Target, an ester cyclase from an unclassified Symploca: MTPVELVHHFYEDIWNKQDYSQIPILLRKDLVFHGSLGQDKRGLSEFADYVRMVTTALDDYCCTVEELIVEENKAFAKMLFEGVHQGDLMGYAPTGKPVCWAGAALFTCKAGKIAELWVQGDVYGLLSQLENAKSLVEK

Starting design, an 86-residue minibinder: GGFTENEVERILFKLKRALRQSHSAKDKKELEALIAIVEKNLKGPRDPKILRKIAKLIPVFEKRNERGAELRERRSSSGSHRRRRQ

Predicted starting complex, target first:
Amino acid sequence: MTPVELVHHFYEDIWNKQDYSQIPILLRKDLVFHGSLGQDKRGLSEFADYVRMVTTALDDYCCTVEELIVEENKAFAKMLFEGVHQGDLMGYAPTGKPVCWAGAALFTCKAGKIAELWVQGDVYGLLSQLENAKSLVEK
Amino acid sequence: GGFTENEVERILFKLKRALRQSHSAKDKKELEALIAIVEKNLKGPRDPKILRKIAKLIPVFEKRNERGAELRERRSSSGSHRRRRQ
């Protein structure tokens, strides 16, 4: 599977459709995952737990790849993340309000699978949206 | 009864996402018009009839976006860098 195909299926199947059967197909079992919202994760079980945490907190969660640059076995994606705040997230009780924030992801692929993923997100922007949403629902 | 603020905001959220994911100039123009209607309904009096009609259209745009992504994925698998659809 090419890096382009891996990135597409990674977001569309795992994150956007929550098809966990794709995790061992797309990701190496020795995965190193550096997430924007949490601590580093290693292996498929910890990654799956992270996906579950995010998608439980954010209904209609969607990762959109806005731009993708591929060189050799690496892919760099300009990302948009979005969902509806329906569960506890980063210390905020659910507000029912949508959130939308930018990020970037660097993929390293080995033997047709994702071996490493490093994600940086606009966490300050996300927290600002959650604080504003909290204020709106409390008024 | 009617539509709550959160329900209108969810309609708007889905329309904006469908717009970002669209690769059809015709659909983009239509989605922009629907977004403007929903934004007016968020900030002012709400028309439940138009909001229900718009909410029923969202899956149509979503299915078109999904089919377009599948077609682009097949073409990218032929050896080209994939362009992100918008």

The site spans strands, loops and a helical patch of the target. Binder helix 1 lies across target strand residues C62, L80, E82, G83, V84 and P98, and forms salt bridges with target D59, D60, E82 and K97. Binder helix 3 reaches the helical patch at target E5. Every structure here, like every gain, loss or tie in binding, is a computational estimate rather than a measurement.

The first mutant is S77K, replacing a helix 3 serine that hydrogen-bonds to target E5. If it is applied to the binder, binding is predicted to stay flat. The lysine finds no lasting partner, which suggests that the lost hydrogen bond contributes little. The starting design remains the current lead.

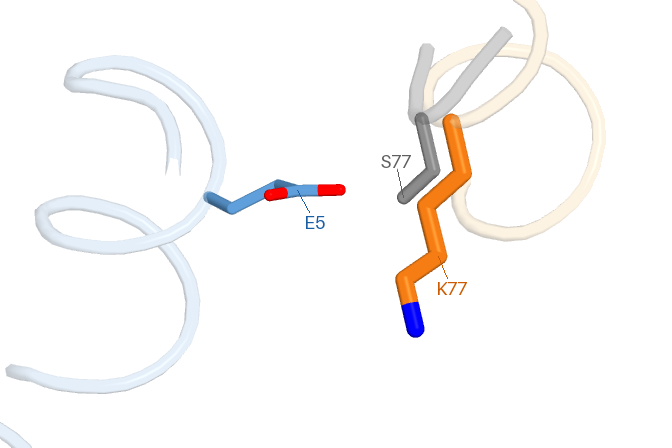
S77K beside target E5, with the old side chain in gray, the new one in orange and the target residue in blue. Throughout, dashed lines are the polar contacts of just the one model drawn; a bond that most other predictions lack is treated as absent in the text.

R84D reverses the charge of an arginine in the binder's C-terminal tail that has no stable contact with the target. With R84D in place, modelled binding is about the same as for the current lead. The aspartate is equally unengaged, and the substitution is not kept.

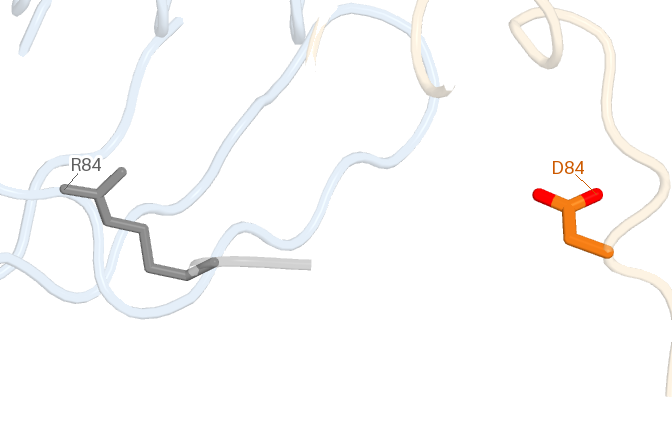
R84D, with the old binder laid onto the new pose and no target residue near enough to draw.

R17E changes a helix 1 arginine that hydrogen-bonds to the backbone of target D60 and rests against target C62 and E82. Against the current lead, it is predicted to lose heavily on binding. The mutant cannot be placed reliably on the target. Glutamate cannot donate that hydrogen bond, and its charge is probably repelled by D60 and E82. R17 stays.

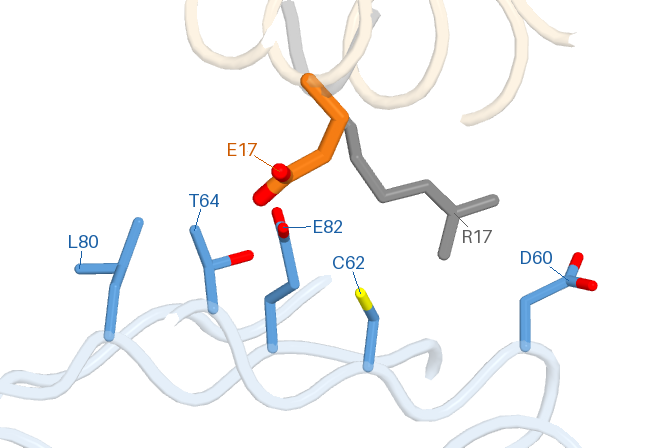
R17E laid onto the earlier design's pose, with target D60, C62, T64, L80 and E82.

R84S puts a small, neutral residue in place of the free tail arginine. Its computed effect on binding is neutral. The serine also makes no persistent contact with the target, and the current lead is unchanged.

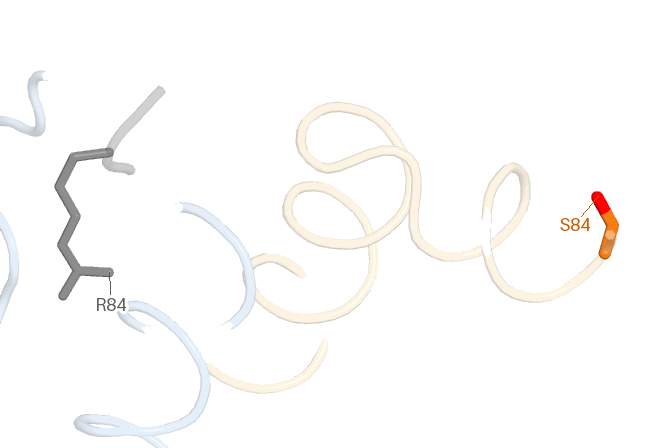
R84S, with the old binder laid onto the new pose and no target residue in drawing range.

R20E replaces a helix 1 arginine that lies against target L80 and forms a salt bridge with target E82. If it is applied, binding is expected to drop sharply. No dependable binding mode emerges. The likely cause is that attraction to E82 turns into repulsion, so R20 is retained.

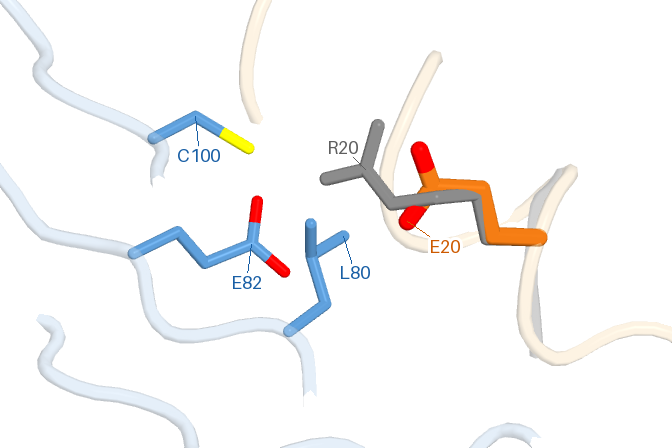
R20E laid onto the earlier design's pose, with target L80, E82 and C100.

F13H alters the helix 1 phenylalanine that covers target E82, G83, V84 and P98. With F13H in place, predicted binding is weaker than for the current lead. The binder's position on the target becomes uncertain. Histidine keeps a flat ring but is more polar, which probably suits the largely nonpolar surface at V84 and P98 less well. The mutant is dropped.

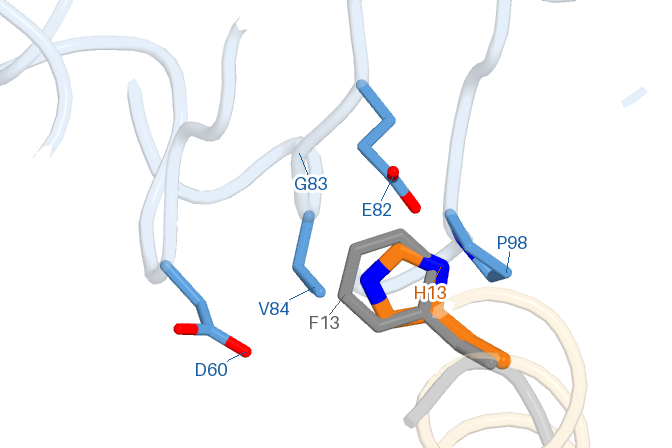
F13H among target D60, E82, G83, V84 and P98.

Q21R lengthens a helix 1 residue that only grazes target C62 and T64. Against the current lead, it is predicted to win on binding. The arginine settles against both residues, hydrogen-bonds to target T64 and the backbone of C63, and forms a salt bridge with target E12. Its reach and charged tip appear to engage groups that glutamine leaves unused. This mutant becomes the current lead.

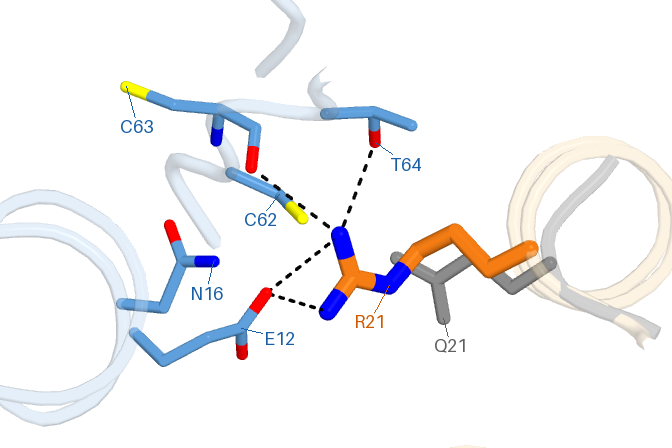
Q21R with target E12, N16, C62, C63 and T64.

E66K reverses a binder helix 3 glutamate that forms a salt bridge with target K17. Its modelled effect on binding is detrimental. The lysine holds no steady contact. Elsewhere, binder K14 loses its bridge to target D60, and binder R21 no longer rests on target T64. Binder E73 gains a hydrogen bond to target H9 and escapes the like charge of target E5, but this apparently does not offset the lost pairings. The binder keeps E66.

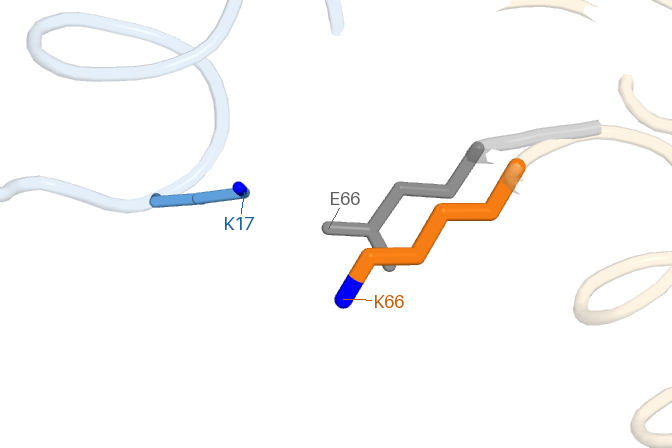
E66K shown with target K17.

S77R replaces the serine that, in the current lead, touches and hydrogen-bonds to target E5. If it is applied, computed binding stays level. The arginine lies against that glutamate and forms a salt bridge with it. Such a pair may gain little over the serine's hydrogen bond once a long, well-hydrated side chain has to be held still. S77 stays.

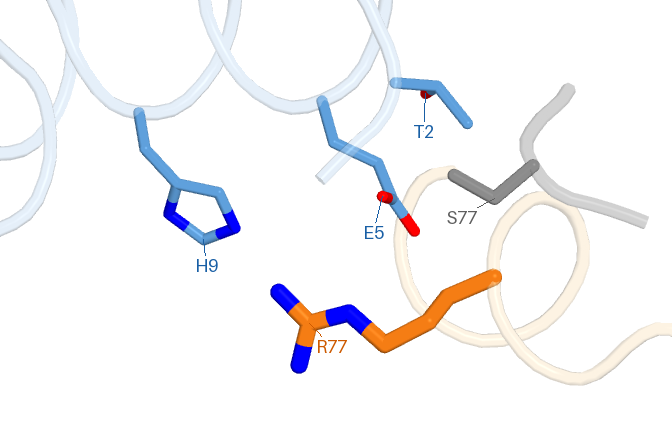
S77R with target T2, E5 and H9.

F13M exchanges the ring over target E82, G83, V84 and P98 for an unbranched side chain. With F13M in place, predicted binding is much stronger than for the current lead. Methionine keeps the contacts with G83, V84 and P98 but leaves E82, which now forms a salt bridge with binder R17. Binder N6 also closes on target K97, and binder E9 on target P98. A flexible nonpolar residue plausibly covers the patch while letting helix 1 seat better. The current lead is now Q21R+F13M.

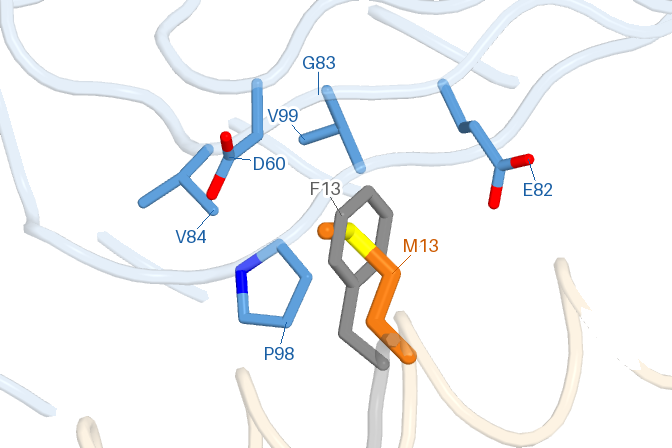
F13M with target D60, E82, G83, V84, P98 and V99.

E73L changes a helix 3 glutamate that touches and hydrogen-bonds to target H9 while sitting near the like charge of target E5. Against the current lead, it is expected to come out ahead on binding. Leucine nestles against target V4, E5, H8 and H9. Removing the repulsion and adding nonpolar contact along this target helix probably outweighs the lost hydrogen bond. E73L joins the current lead.

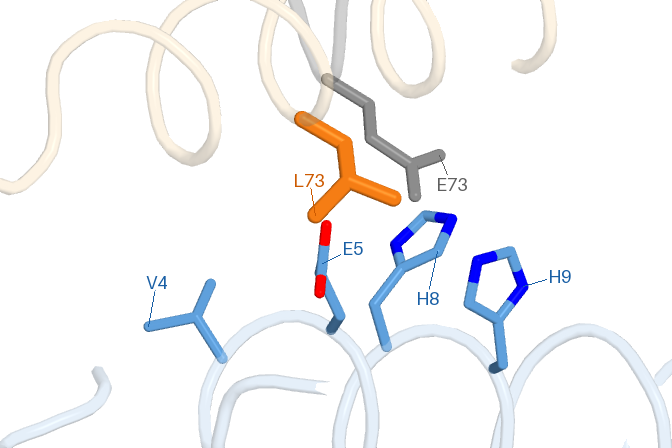
E73L with target V4, E5, H8 and H9.

M13K puts a charge where the binder's methionine rests on target G83, V84 and P98. Its predicted effect on binding is strongly detrimental. The lysine pairs with target D60 instead, and the binder shifts. Binder E5 and N6 lose their hold on target K97, binder R17 gains a bridge to D60, and binder E70 meets target H8 while coming close to the negative target E5. The new salt bridges seem a poor trade for the nonpolar anchor and the K97 contacts. M13 stays.

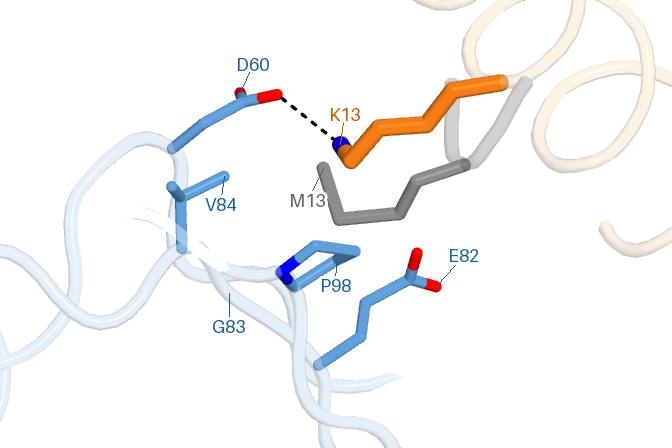
M13K with target D60, E82, G83, V84 and P98.

K14E reverses the helix 1 lysine that forms a salt bridge with target D60. If it is applied, modelled binding falls steeply. The glutamate sits close to D60, and binder R17 switches its salt bridge from target E82 to D60. Repulsion from the acidic loop is the likely main cost, and the mutant is discarded.

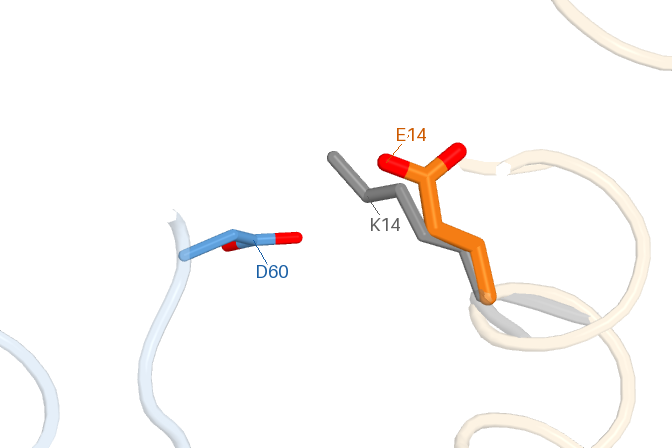
K14E beside target D60.

R84S comes up again, now on Q21R+F13M+E73L, where the tail arginine still has no regular partner. With it in place, computed binding is about the same as for the current lead. The serine does not engage the target either, and it is not carried forward.

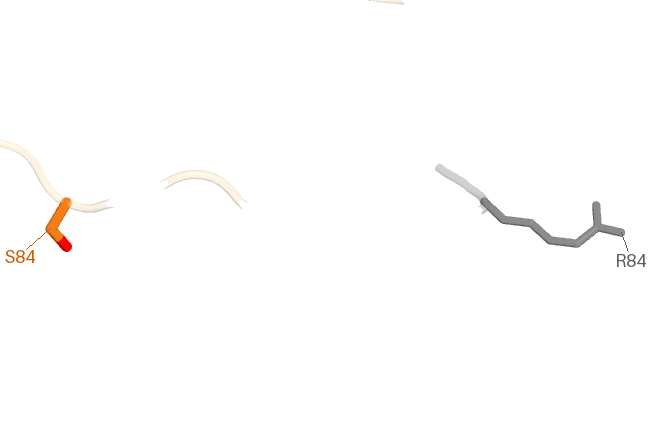
R84S, with the old binder superposed on the new pose and no target residue close enough to show.

R83P replaces the neighboring tail arginine, which also lacks any lasting target contact. Against the current lead, it is predicted to tie on binding. Proline makes no stable contact of its own, although binder K14 now leans on target D60. Restricting the backbone outside the interface seems to matter little, and R83 stays.

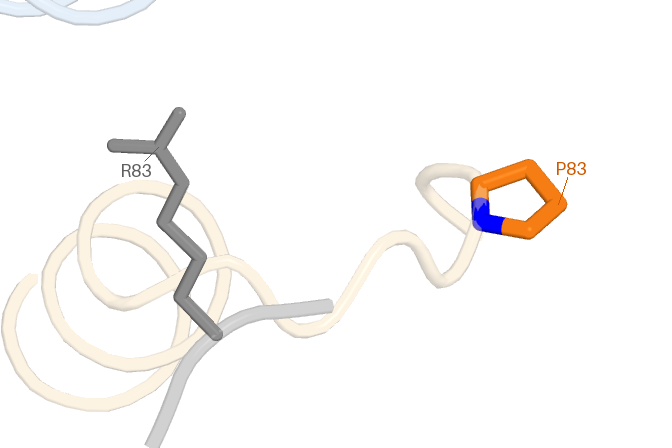
R83P, with the old binder laid onto the new pose and no target residue near enough to draw.

S77K returns on the current lead, where the serine still hydrogen-bonds to target E5. Its computed effect on binding is neutral. This time the lysine does lie against the glutamate and form a salt bridge. As with arginine, the charge pair appears to be worth no more than the serine's contact, so S77 is kept.

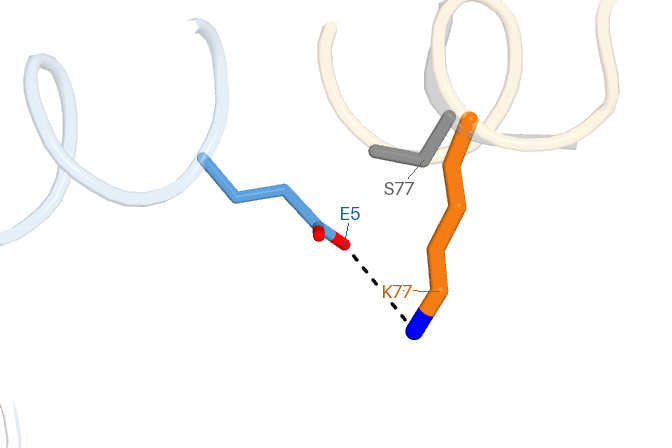
S77K beside target E5.

H23Y changes a histidine in the binder loop after helix 1 that has no consistent contact with the target. If it is applied, binding is expected to hold steady. The tyrosine finds no partner either, presumably because this position lies too far from the target surface. The current lead stands.

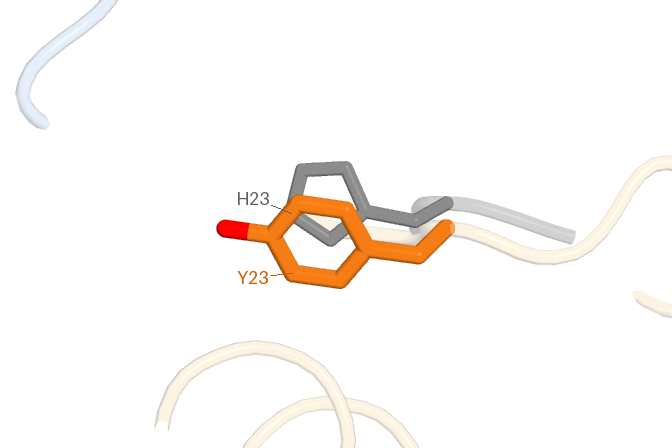
H23Y, with no target residue in drawing range.

A69S adds a hydroxyl to a helix 3 alanine that just brushes target H8. With A69S in place, predicted binding is about the same as for the current lead. The serine stays at the fringe of the interface, and a new hydrogen bond from binder E70 to target H8 brings no evident gain. The substitution is not adopted.

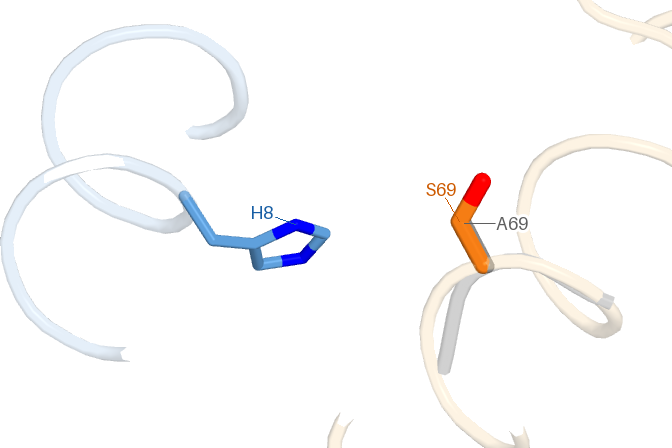
A69S beside target H8.

The best design overall is Q21R+F13M+E73L. It is predicted to bind far better than the starting design, and its interface is modelled with confidence.

Final sequence: GGFTENEVERILMKLKRALRRSHSAKDKKELEALIAIVEKNLKGPRDPKILRKIAKLIPVFEKRNERGAELRLRRSSSGSHRRRRQ

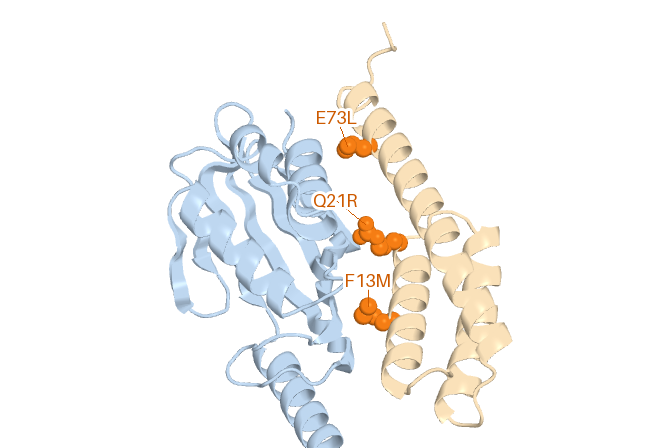
The whole final complex, with the target in pale blue, the binder in pale orange and the side chains of M13, R21 and L73 as orange spheres.

For this target, the predictions favor a helix that presents long, positive side chains to an acidic surface. Binder R10 pairs with target D59 and D60, binder K14 with D60, and binder R17 and R20 with target E82. Charge reversal at 14, 17 or 20 carries a large predicted cost, while R10 is untested. Arginine at binder position 21 extends this row to target E12 and the strand from C62 to T64. At the other end of the helix, binder E5, N6 and E9 hold target K97, though none of them is varied here.

Nonpolar side chains are favored at binder positions 13 and 73. Over target G83, V84 and P98, methionine at 13 does much better in the models than phenylalanine, while polar histidine and charged lysine both set the design back. Against the target helix from V4 to H9, leucine at 73 is preferred to glutamate. Binder position 66 is better left acidic than made a lysine, opposite target K17.

The substitutions tried at binder positions 23, 69, 77, 83 and 84 leave predicted binding about level, even where they add a salt bridge or hydrogen bond at the rim. What the predictions advise against is placing like charges across the interface, above all near target D60 and E82, and giving up the nonpolar contact at position 13.